Shaping a nanobody against a DUF6966 domain-containing protein

An arginine stood out on the target, a positive charge set among the acidic side chains of one helix, with a hydrophobic patch of leucine and isoleucine nearby. This surface belonged to a DUF6966 domain-containing protein from Sphingomonadaceae, and the binder was a nanobody (VHH). All structures and outcomes here were computed from models of the interface, not measured.

Target sequence: MALHPDVARLAETLEAMTILLKLHGDNGWAEQIERCRSSIAQSDYHGVDRLLCLYGGMGSLNDVILQSGGVAPGEDNERFDALRTDAWKKTNALARDGARGNGS

Starting nanobody: QVQLVESGGALVQPGGSLRLSCAASGFTETSYIDSWYRQAPGKEREWVAAIRSGSGRTSYEDSVKGRFTISRDDARNTVYLQMNSLKPEDTAVYYCARIVLLSDGKDSYWGQGTQVTVSS

Predicted structure:
């Protein structure tokens, strides 16, 4: 069964985020994102809900800064910001479509 | 015209070693991440290792940690994957990929792949 293009693109974005996190030693966030990516890539909508929960409040995914040895490289963080924003938009779109299908 | 070309794939015995090379040409960007991926028959492509330009920071997929080493030769603009203690499970087509960190257009590039087979 072919993956919906929007789901496939979200999975790619999450993979890129995971690689950047691992390169900067943030294996905890990398593991969290990878669990979401894996579920989403298999069309398991729990992955969408789990990902949305990561974006809330202080200490959330929105507060993550890529750094190595106390240095936060601008280029890597600029790329991560773009990926994080793209993932947020796509995840919200999928959650809205799921809500419509469930009760609209 | 930018290009990534893998080489070094071969048939090796379990426990053996192999070094893959990925020659990059035509790139002008200085901030990028080079990665190795692999794809076994019937499986999805999986990330194996990455190295950041400049800093040389590396990261590895858990199943290859301690056995595989990614490195760069900046003078030759070449990325290597040294694979030791090879297992039949490492059998796959290995791909080199480059992600350019700051780009207005295309930001990811892929090679054509090189076959690694680990078998008695």

Residues were numbered sequentially along each chain, without an antibody scheme. In the starting model, the target's arginine, Arg79, lay against Leu101 and paired with Asp107, both in the binder's CDR3 loop. Binder Ser31 and Arg52 met the acidic patch formed by target Glu75 and Asp76, while binder Ile33, Trp47, Ala50 and Ser59 covered the target helix from Ile19 to Leu23. Each step was compared with the parent sequence, the best design up to that point.

Step 1. With Ala50→Ser/Asp107→Tyr in place, the target was predicted to be engaged far worse than by the parent sequence. Ala50 in CDR2 had rested on target Leu23, and binder Asp107 had formed a salt bridge with target Arg79. Serine put a hydroxyl at a nonpolar contact and tyrosine removed the charge. Either could have been responsible, as the variant could not be placed reliably on the target.

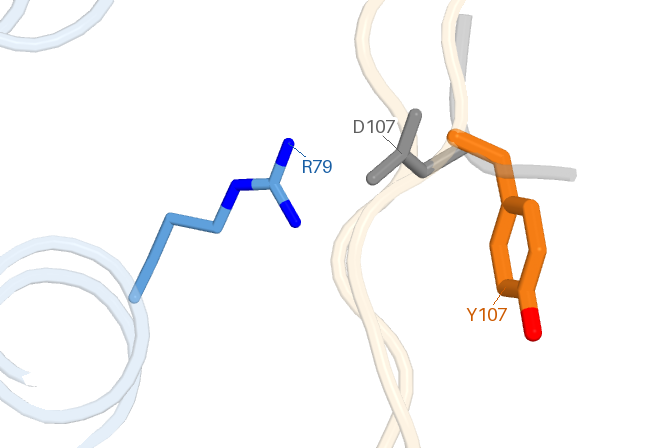
Asp107→Tyr is overlaid on the parent pose near target Arg79, with the old side chain gray, the new one orange and the target blue. These views use one predicted model apiece and draw its polar contacts as dashes; the text counts only contacts that most of the models share.

Step 2. Gly56→Asp/Lys106→Arg was predicted to be about neutral for binding, relative to the parent sequence. Neither position 56 in CDR2 nor position 106 in CDR3 made a lasting contact with the target, before or after, which probably explained the tolerance. The parent was kept.

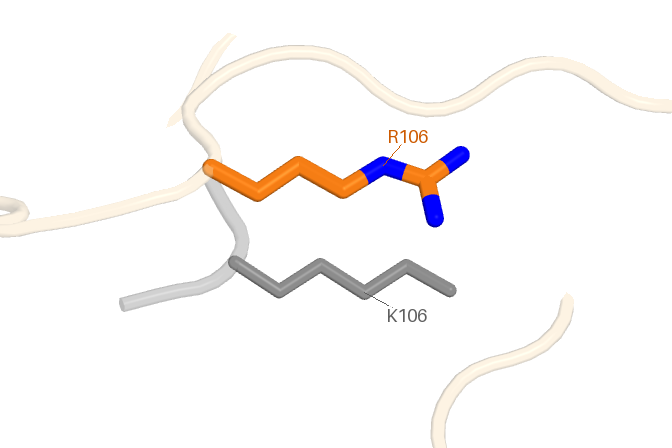
Lys106→Arg is shown, with no target residue close enough to draw.

Step 3. When Arg52→Gly/Ser59→Phe was introduced, predicted binding declined sharply. In CDR2, Arg52 had formed salt bridges with target Glu75 and Asp76, and Ser59 had fitted against target Lys22 and Leu23. Glycine offered the acids no partner, and phenylalanine may have been too large for the serine's space. No dependable model of the complex emerged to distinguish these explanations.

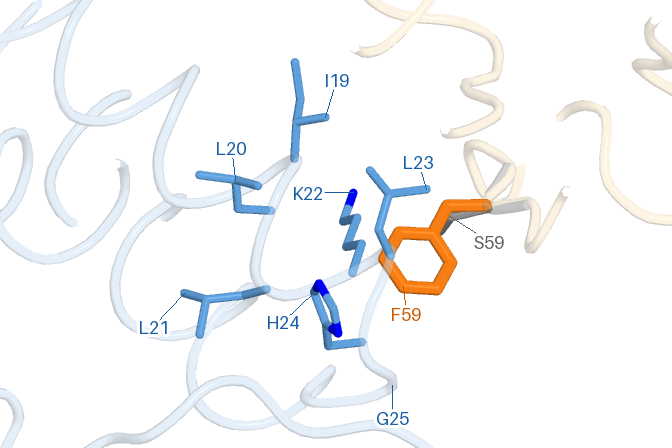
Ser59→Phe is overlaid on the parent pose beside target Ile19 through Gly25.

Step 4. Setting Ser31→His/Leu101→Arg/Asp107→Glu against the parent sequence gave a large predicted advantage to the parent. Ser31 in CDR1 had hydrogen-bonded to target Glu75, while binder Leu101 and Asp107 had held target Arg79. The variant's placement was uncertain. An arginine at 101 might have repelled the target's arginine, although histidine and the longer glutamate could also have disturbed the polar contacts.

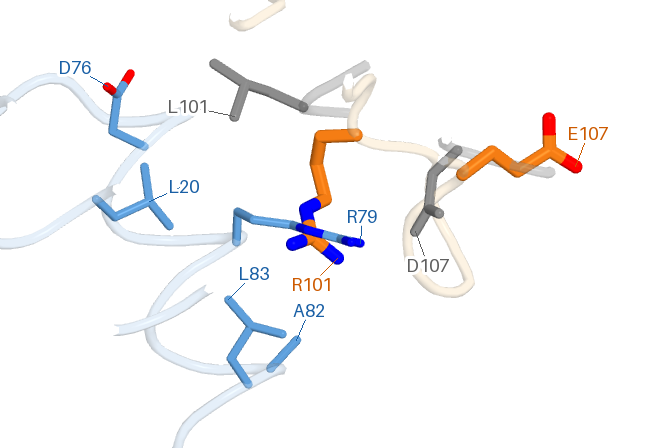
Leu101→Arg/Asp107→Glu is overlaid on the parent pose near target Asp76, Arg79 and Leu83.

Step 5. With Arg57→Gly/Leu101→Asn in place, modelled engagement was much poorer than the parent's. Arg57 in CDR2 had hydrogen-bonded to target Ser68 and to the backbone of target Leu23, a reach that glycine lacked. Asparagine made polar the leucine position that had lain along target Arg79. Both sides of the interface were plausibly weakened, and no convincing complex was found.

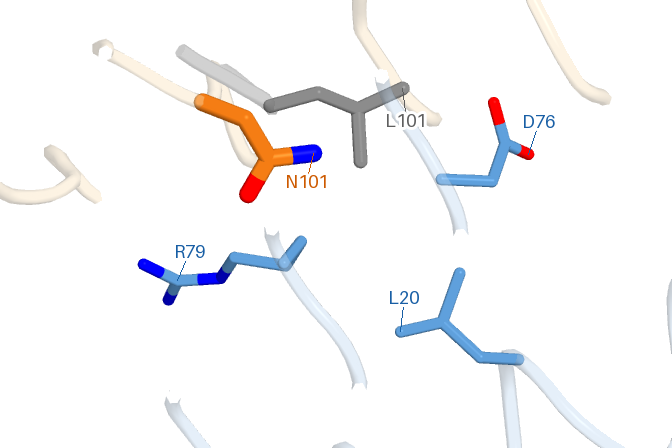
Leu101→Asn is overlaid on the parent pose near target Leu20, Asp76 and Arg79.

Step 6. Arg52→Asn/Ile99→Tyr/Leu102→Arg was predicted to be highly detrimental relative to the parent sequence. Neutral asparagine could not keep the salt bridges to target Glu75 and Asp76. In CDR3, Ile99 had only grazed target Arg79, and Leu102 had leaned on target Glu75 and Glu78. A new arginine near those acids apparently did not compensate, though the model was too uncertain to show its contacts.

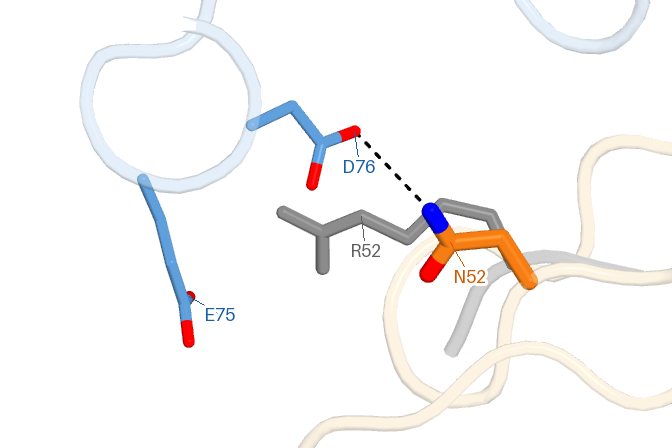
Arg52→Asn is shown with target Glu75 and Asp76.

Step 7. When Arg52→His/Leu102→Tyr/Asp107→Trp entered the parent sequence, computed binding fell steeply. Rings replaced the arginine paired with target Glu75 and Asp76, the leucine against target Glu75 and Glu78, and the aspartate paired with target Arg79. Histidine is mostly uncharged at neutral pH, so lost charge pairing and added bulk were both likely causes. The variant had no well-defined position on the target.

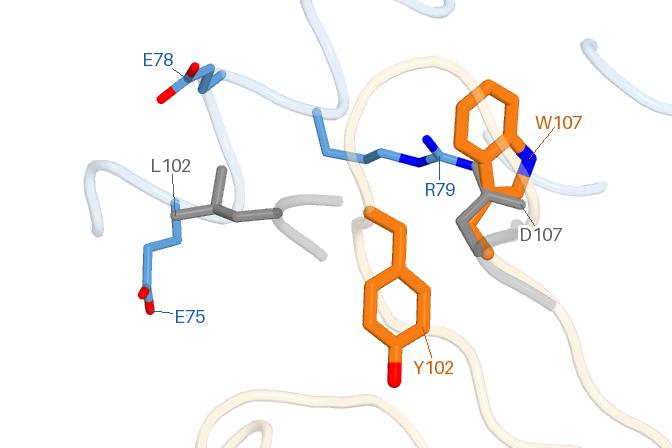
Leu102→Tyr/Asp107→Trp is overlaid on the parent pose near target Glu75, Glu78 and Arg79.

Step 8. Between Ser31→Arg/Ile51→Gln and the parent sequence, the predicted advantage went to the parent. Binder residue 31 exchanged its hydrogen bond to target Glu75 for packing and a salt bridge with the same residue. Position 51 in CDR2 merely brushed target Leu23 in either form. These contacts did not explain the decline, but they showed that a new salt bridge was no guarantee of a better design.

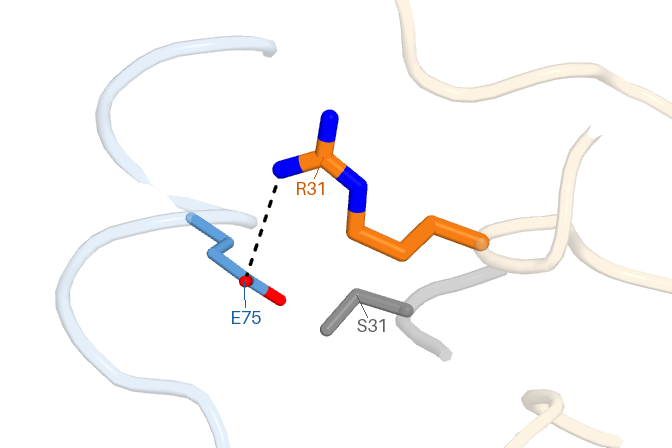
Ser31→Arg is shown with target Glu75.

Step 9. With Arg52→Tyr/Thr58→Val/Leu101→Asn in place, the target was expected to be held far less well than by the parent. Thr58 in CDR2 had scarcely reached target Leu23, so suspicion fell more on the loss of the charge facing target Glu75 and Asp76 and of the leucine against target Arg79. The new contacts could not be established.

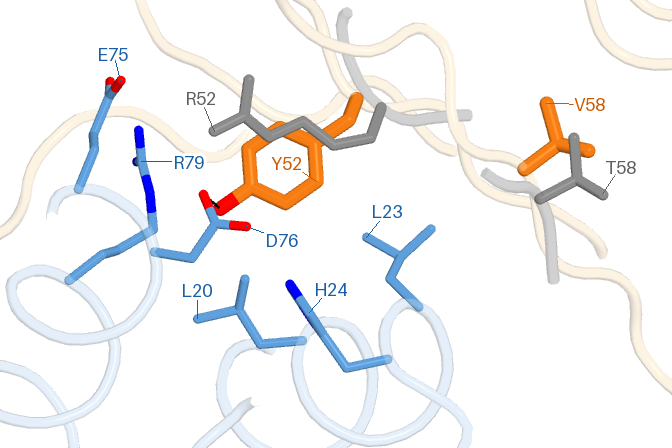
Arg52→Tyr/Thr58→Val is shown with target Leu20, Leu23, Glu75 and Asp76.

Step 10. Arg52→His/Leu101→Ala was predicted to be very damaging to binding, compared with the parent. Histidine was shorter and less charged than the arginine that had reached target Glu75 and Asp76, and alanine offered target Arg79 little surface. No trustworthy complex resulted, suggesting that at least one of the original side chains was important. The starting design remained the parent.

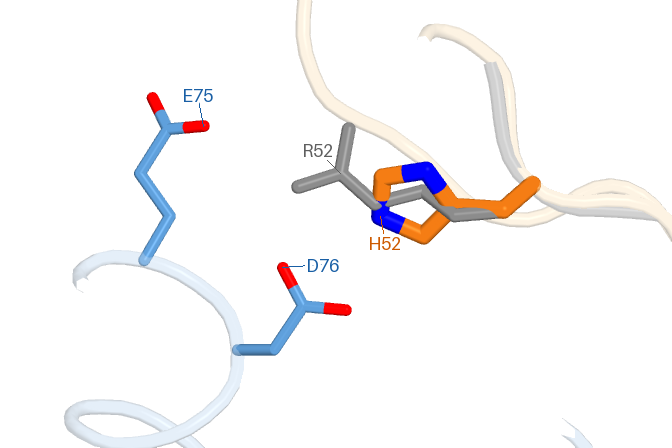
Arg52→His is overlaid on the parent pose near target Glu75 and Asp76.

Step 11. When Glu29→Asp/Ser108→Lys was introduced, predicted binding improved. Position 29 in CDR1 had no persistent target contact as either acid. Ser108 in CDR3 had none either, but the lysine just reached target Glu15. Attraction between opposite charges was a reasonable explanation, although the contact was marginal and neither substitution was tested alone. Both were carried into the new parent sequence.

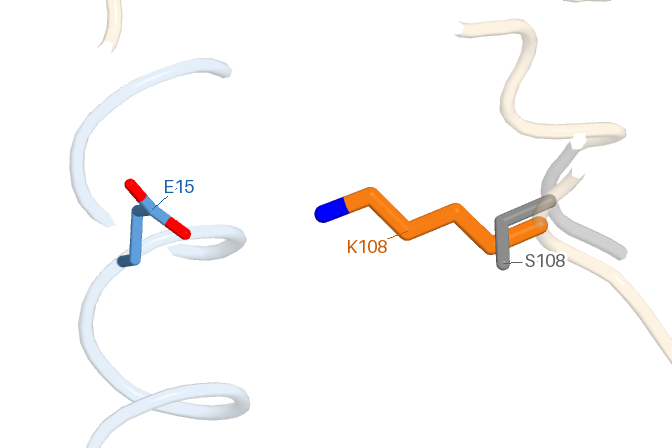
Ser108→Lys is shown with target Glu15.

Step 12. The comparison of Arg52→Tyr/Arg57→Gln/Leu102→Asn with the new parent favored the parent in predicted binding. Binder Tyr52 lay against target Leu20 and Asp76 and hydrogen-bonded to the latter, replacing the arginine's salt bridges. Binder Gln57 kept the hydrogen bonds to target Leu23 and Ser68, while Asn102 left target Glu75 and Glu78 and only skimmed Ala82.

The nanobody also shifted. Its Ser31 switched from target Glu75 to Arg79, its Ile33 reached target Ile19, and its framework Tyr37 bonded to target Glu15, but its Asp107 lost target Arg79. The added contacts apparently did not repay the lost salt bridges.

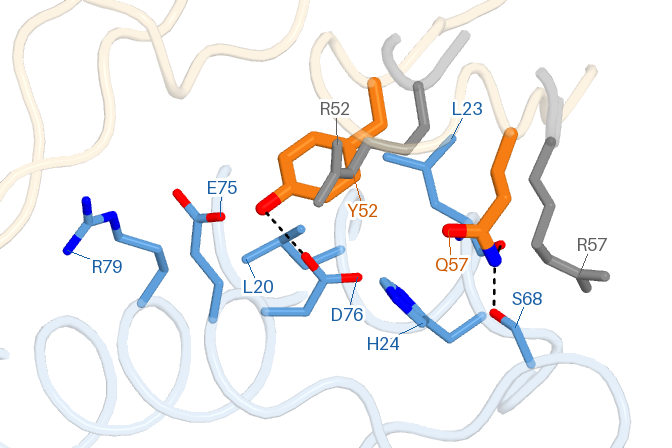
Arg52→Tyr/Arg57→Gln is shown with target Leu20, Leu23, Ser68, Glu75 and Asp76.

Step 13. With Gly54→Arg/Ser103→Pro/Lys106→Pro in place, the target was predicted to be engaged far better than by the parent sequence. None of the replaced residues had made a consistent contact. Now Arg54 in CDR2 formed a salt bridge with target Glu75. In CDR3, Pro106 settled against target Thr13, Ala16 and Leu83, and Pro103 lightly touched target Arg79 and Ala82. The nanobody moved, bringing its Ile33, Tyr37 and Arg57 to target Ile19, Glu15 and His24, respectively, while its Ala50 and Leu102 lost their packing.

Arginine suited the acidic patch, and the prolines may have stiffened the loop while supplying nonpolar surface. The gain could not be divided among the substitutions, and all three were carried forward.

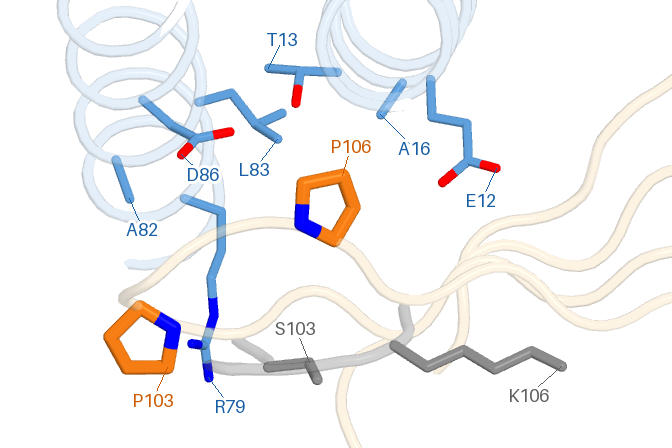
Ser103→Pro/Lys106→Pro is shown near target Thr13, Ala16, Arg79, Ala82 and Leu83, with the old binder laid onto the new pose.

Step 14. Ser35→Phe/Leu101→Gly/Gly105→Asn was computed to be strongly detrimental relative to this parent. Ser35 in CDR1 and Gly105 in CDR3 had made only glancing contact with target Ile19 and Asp86, respectively. Binder Leu101 had held target Arg79 through both packing and a backbone hydrogen bond. Glycine removed that side chain and may have loosened the loop, while phenylalanine may have crowded the interface. The complex could not be modelled with confidence.

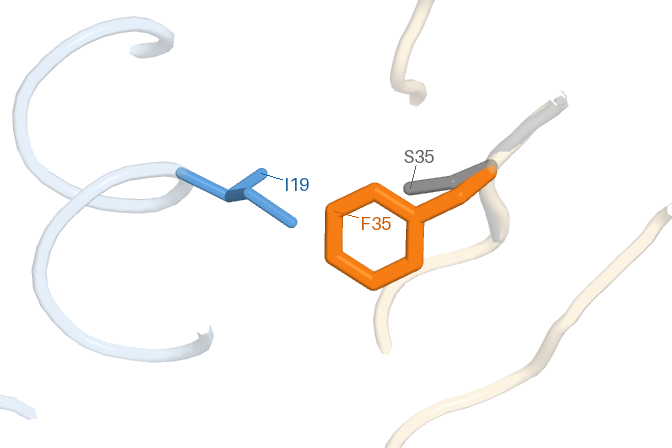
Ser35→Phe is overlaid on the parent pose near target Ile19.

Step 15. When Gly105→Ser/Pro106→Ala/Lys108→Arg was introduced, predicted binding held roughly steady. Binder Ser105 grazed target Leu83 instead of Asp86, and Ala106 kept only faint contacts where proline had fitted closely. Binder Leu101 also lost its backbone hydrogen bond to target Arg79. Binder Arg108, however, formed salt bridges with target Glu12 and Glu15, whereas the parent's lysine had paired with Glu15 alone. Gains and losses may have cancelled, and the parent was retained.

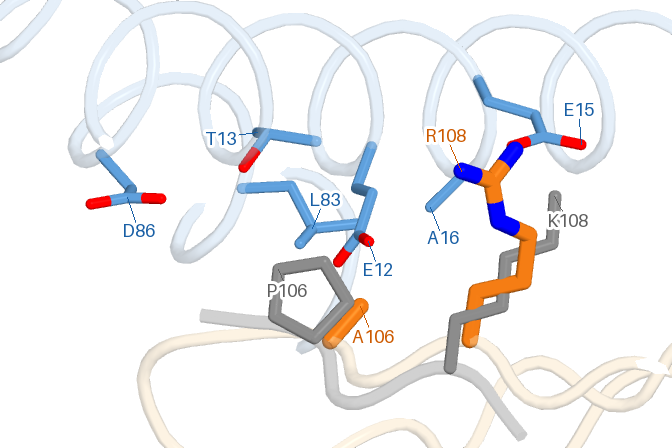
Pro106→Ala/Lys108→Arg is shown with target Glu12, Thr13, Glu15, Ala16 and Leu83.

Step 16. Weighing Ser31→Gly/Ile33→Pro/Asp104→Glu against the parent sequence gave the parent a wide predicted lead. In CDR1, Ser31 had hydrogen-bonded to target Glu75 and Arg79, and Ile33 had covered target Ile19, Leu20 and Leu23. Asp104 in CDR3 had hardly met target Asp86 and Lys90. The variant found no clear placement, most plausibly because glycine removed a hydroxyl and proline disturbed the backbone over the hydrophobic patch.

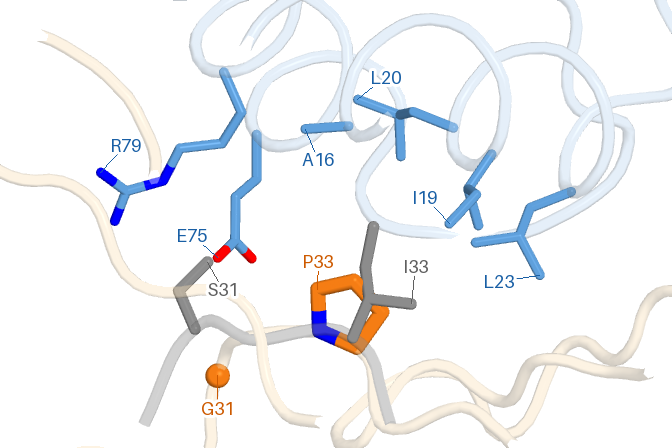
Ser31→Gly/Ile33→Pro is overlaid on the parent pose near target Ile19, Leu20, Leu23, Glu75 and Arg79.

The best design overall came from step 13 and carried Glu29→Asp/Gly54→Arg/Ser103→Pro/Lys106→Pro/Ser108→Lys. Its predicted binding was far better than that of the starting nanobody, and its interface was modelled with confidence.

Final nanobody: QVQLVESGGALVQPGGSLRLSCAASGFTDTSYIDSWYRQAPGKEREWVAAIRSRSGRTSYEDSVKGRFTISRDDARNTVYLQMNSLKPEDTAVYYCARIVLLPDGPDKYWGQGTQVTVSS

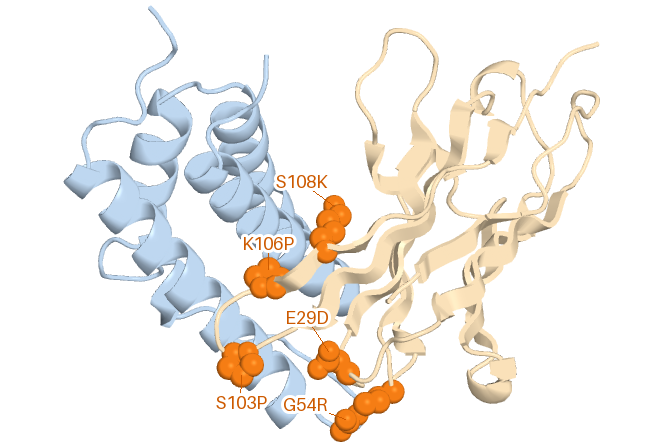
The final complex is shown with the target pale blue, the binder pale orange and the side chains that differ from the start as orange spheres.

The predictions favored a hydrophobic center bordered by complementary charges. At the center, binder Ile33 and Trp47 covered the target helix from Ile19 to Leu23, with small Ser59 and long Arg57 hydrogen-bonding to its backbone. Nonpolar CDR3 residues extended this surface, with Ile99 on target Ala16, Leu101 along target Arg79, and Pro106 against target Thr13, Ala16 and Leu83. Around it, binder Arg52 and Arg54 met the target's Glu75 and Asp76 patch, a basic residue at 108 paired with target Glu15, and binder Asp107 now paired with target Arg9. Binder Ser31 added hydrogen bonds to target Glu75 and Arg79, as Tyr37 did to target Glu15.

The predictions disfavored every variant that replaced binder Arg52, Leu101, Asp107 or Ser31, as well as those with proline at 33 or phenylalanine at 35 or 59, although each change came in company with others. The favored designs left the established contact residues unchanged and added positive charge or compact nonpolar surface at loop positions that had not yet engaged the target.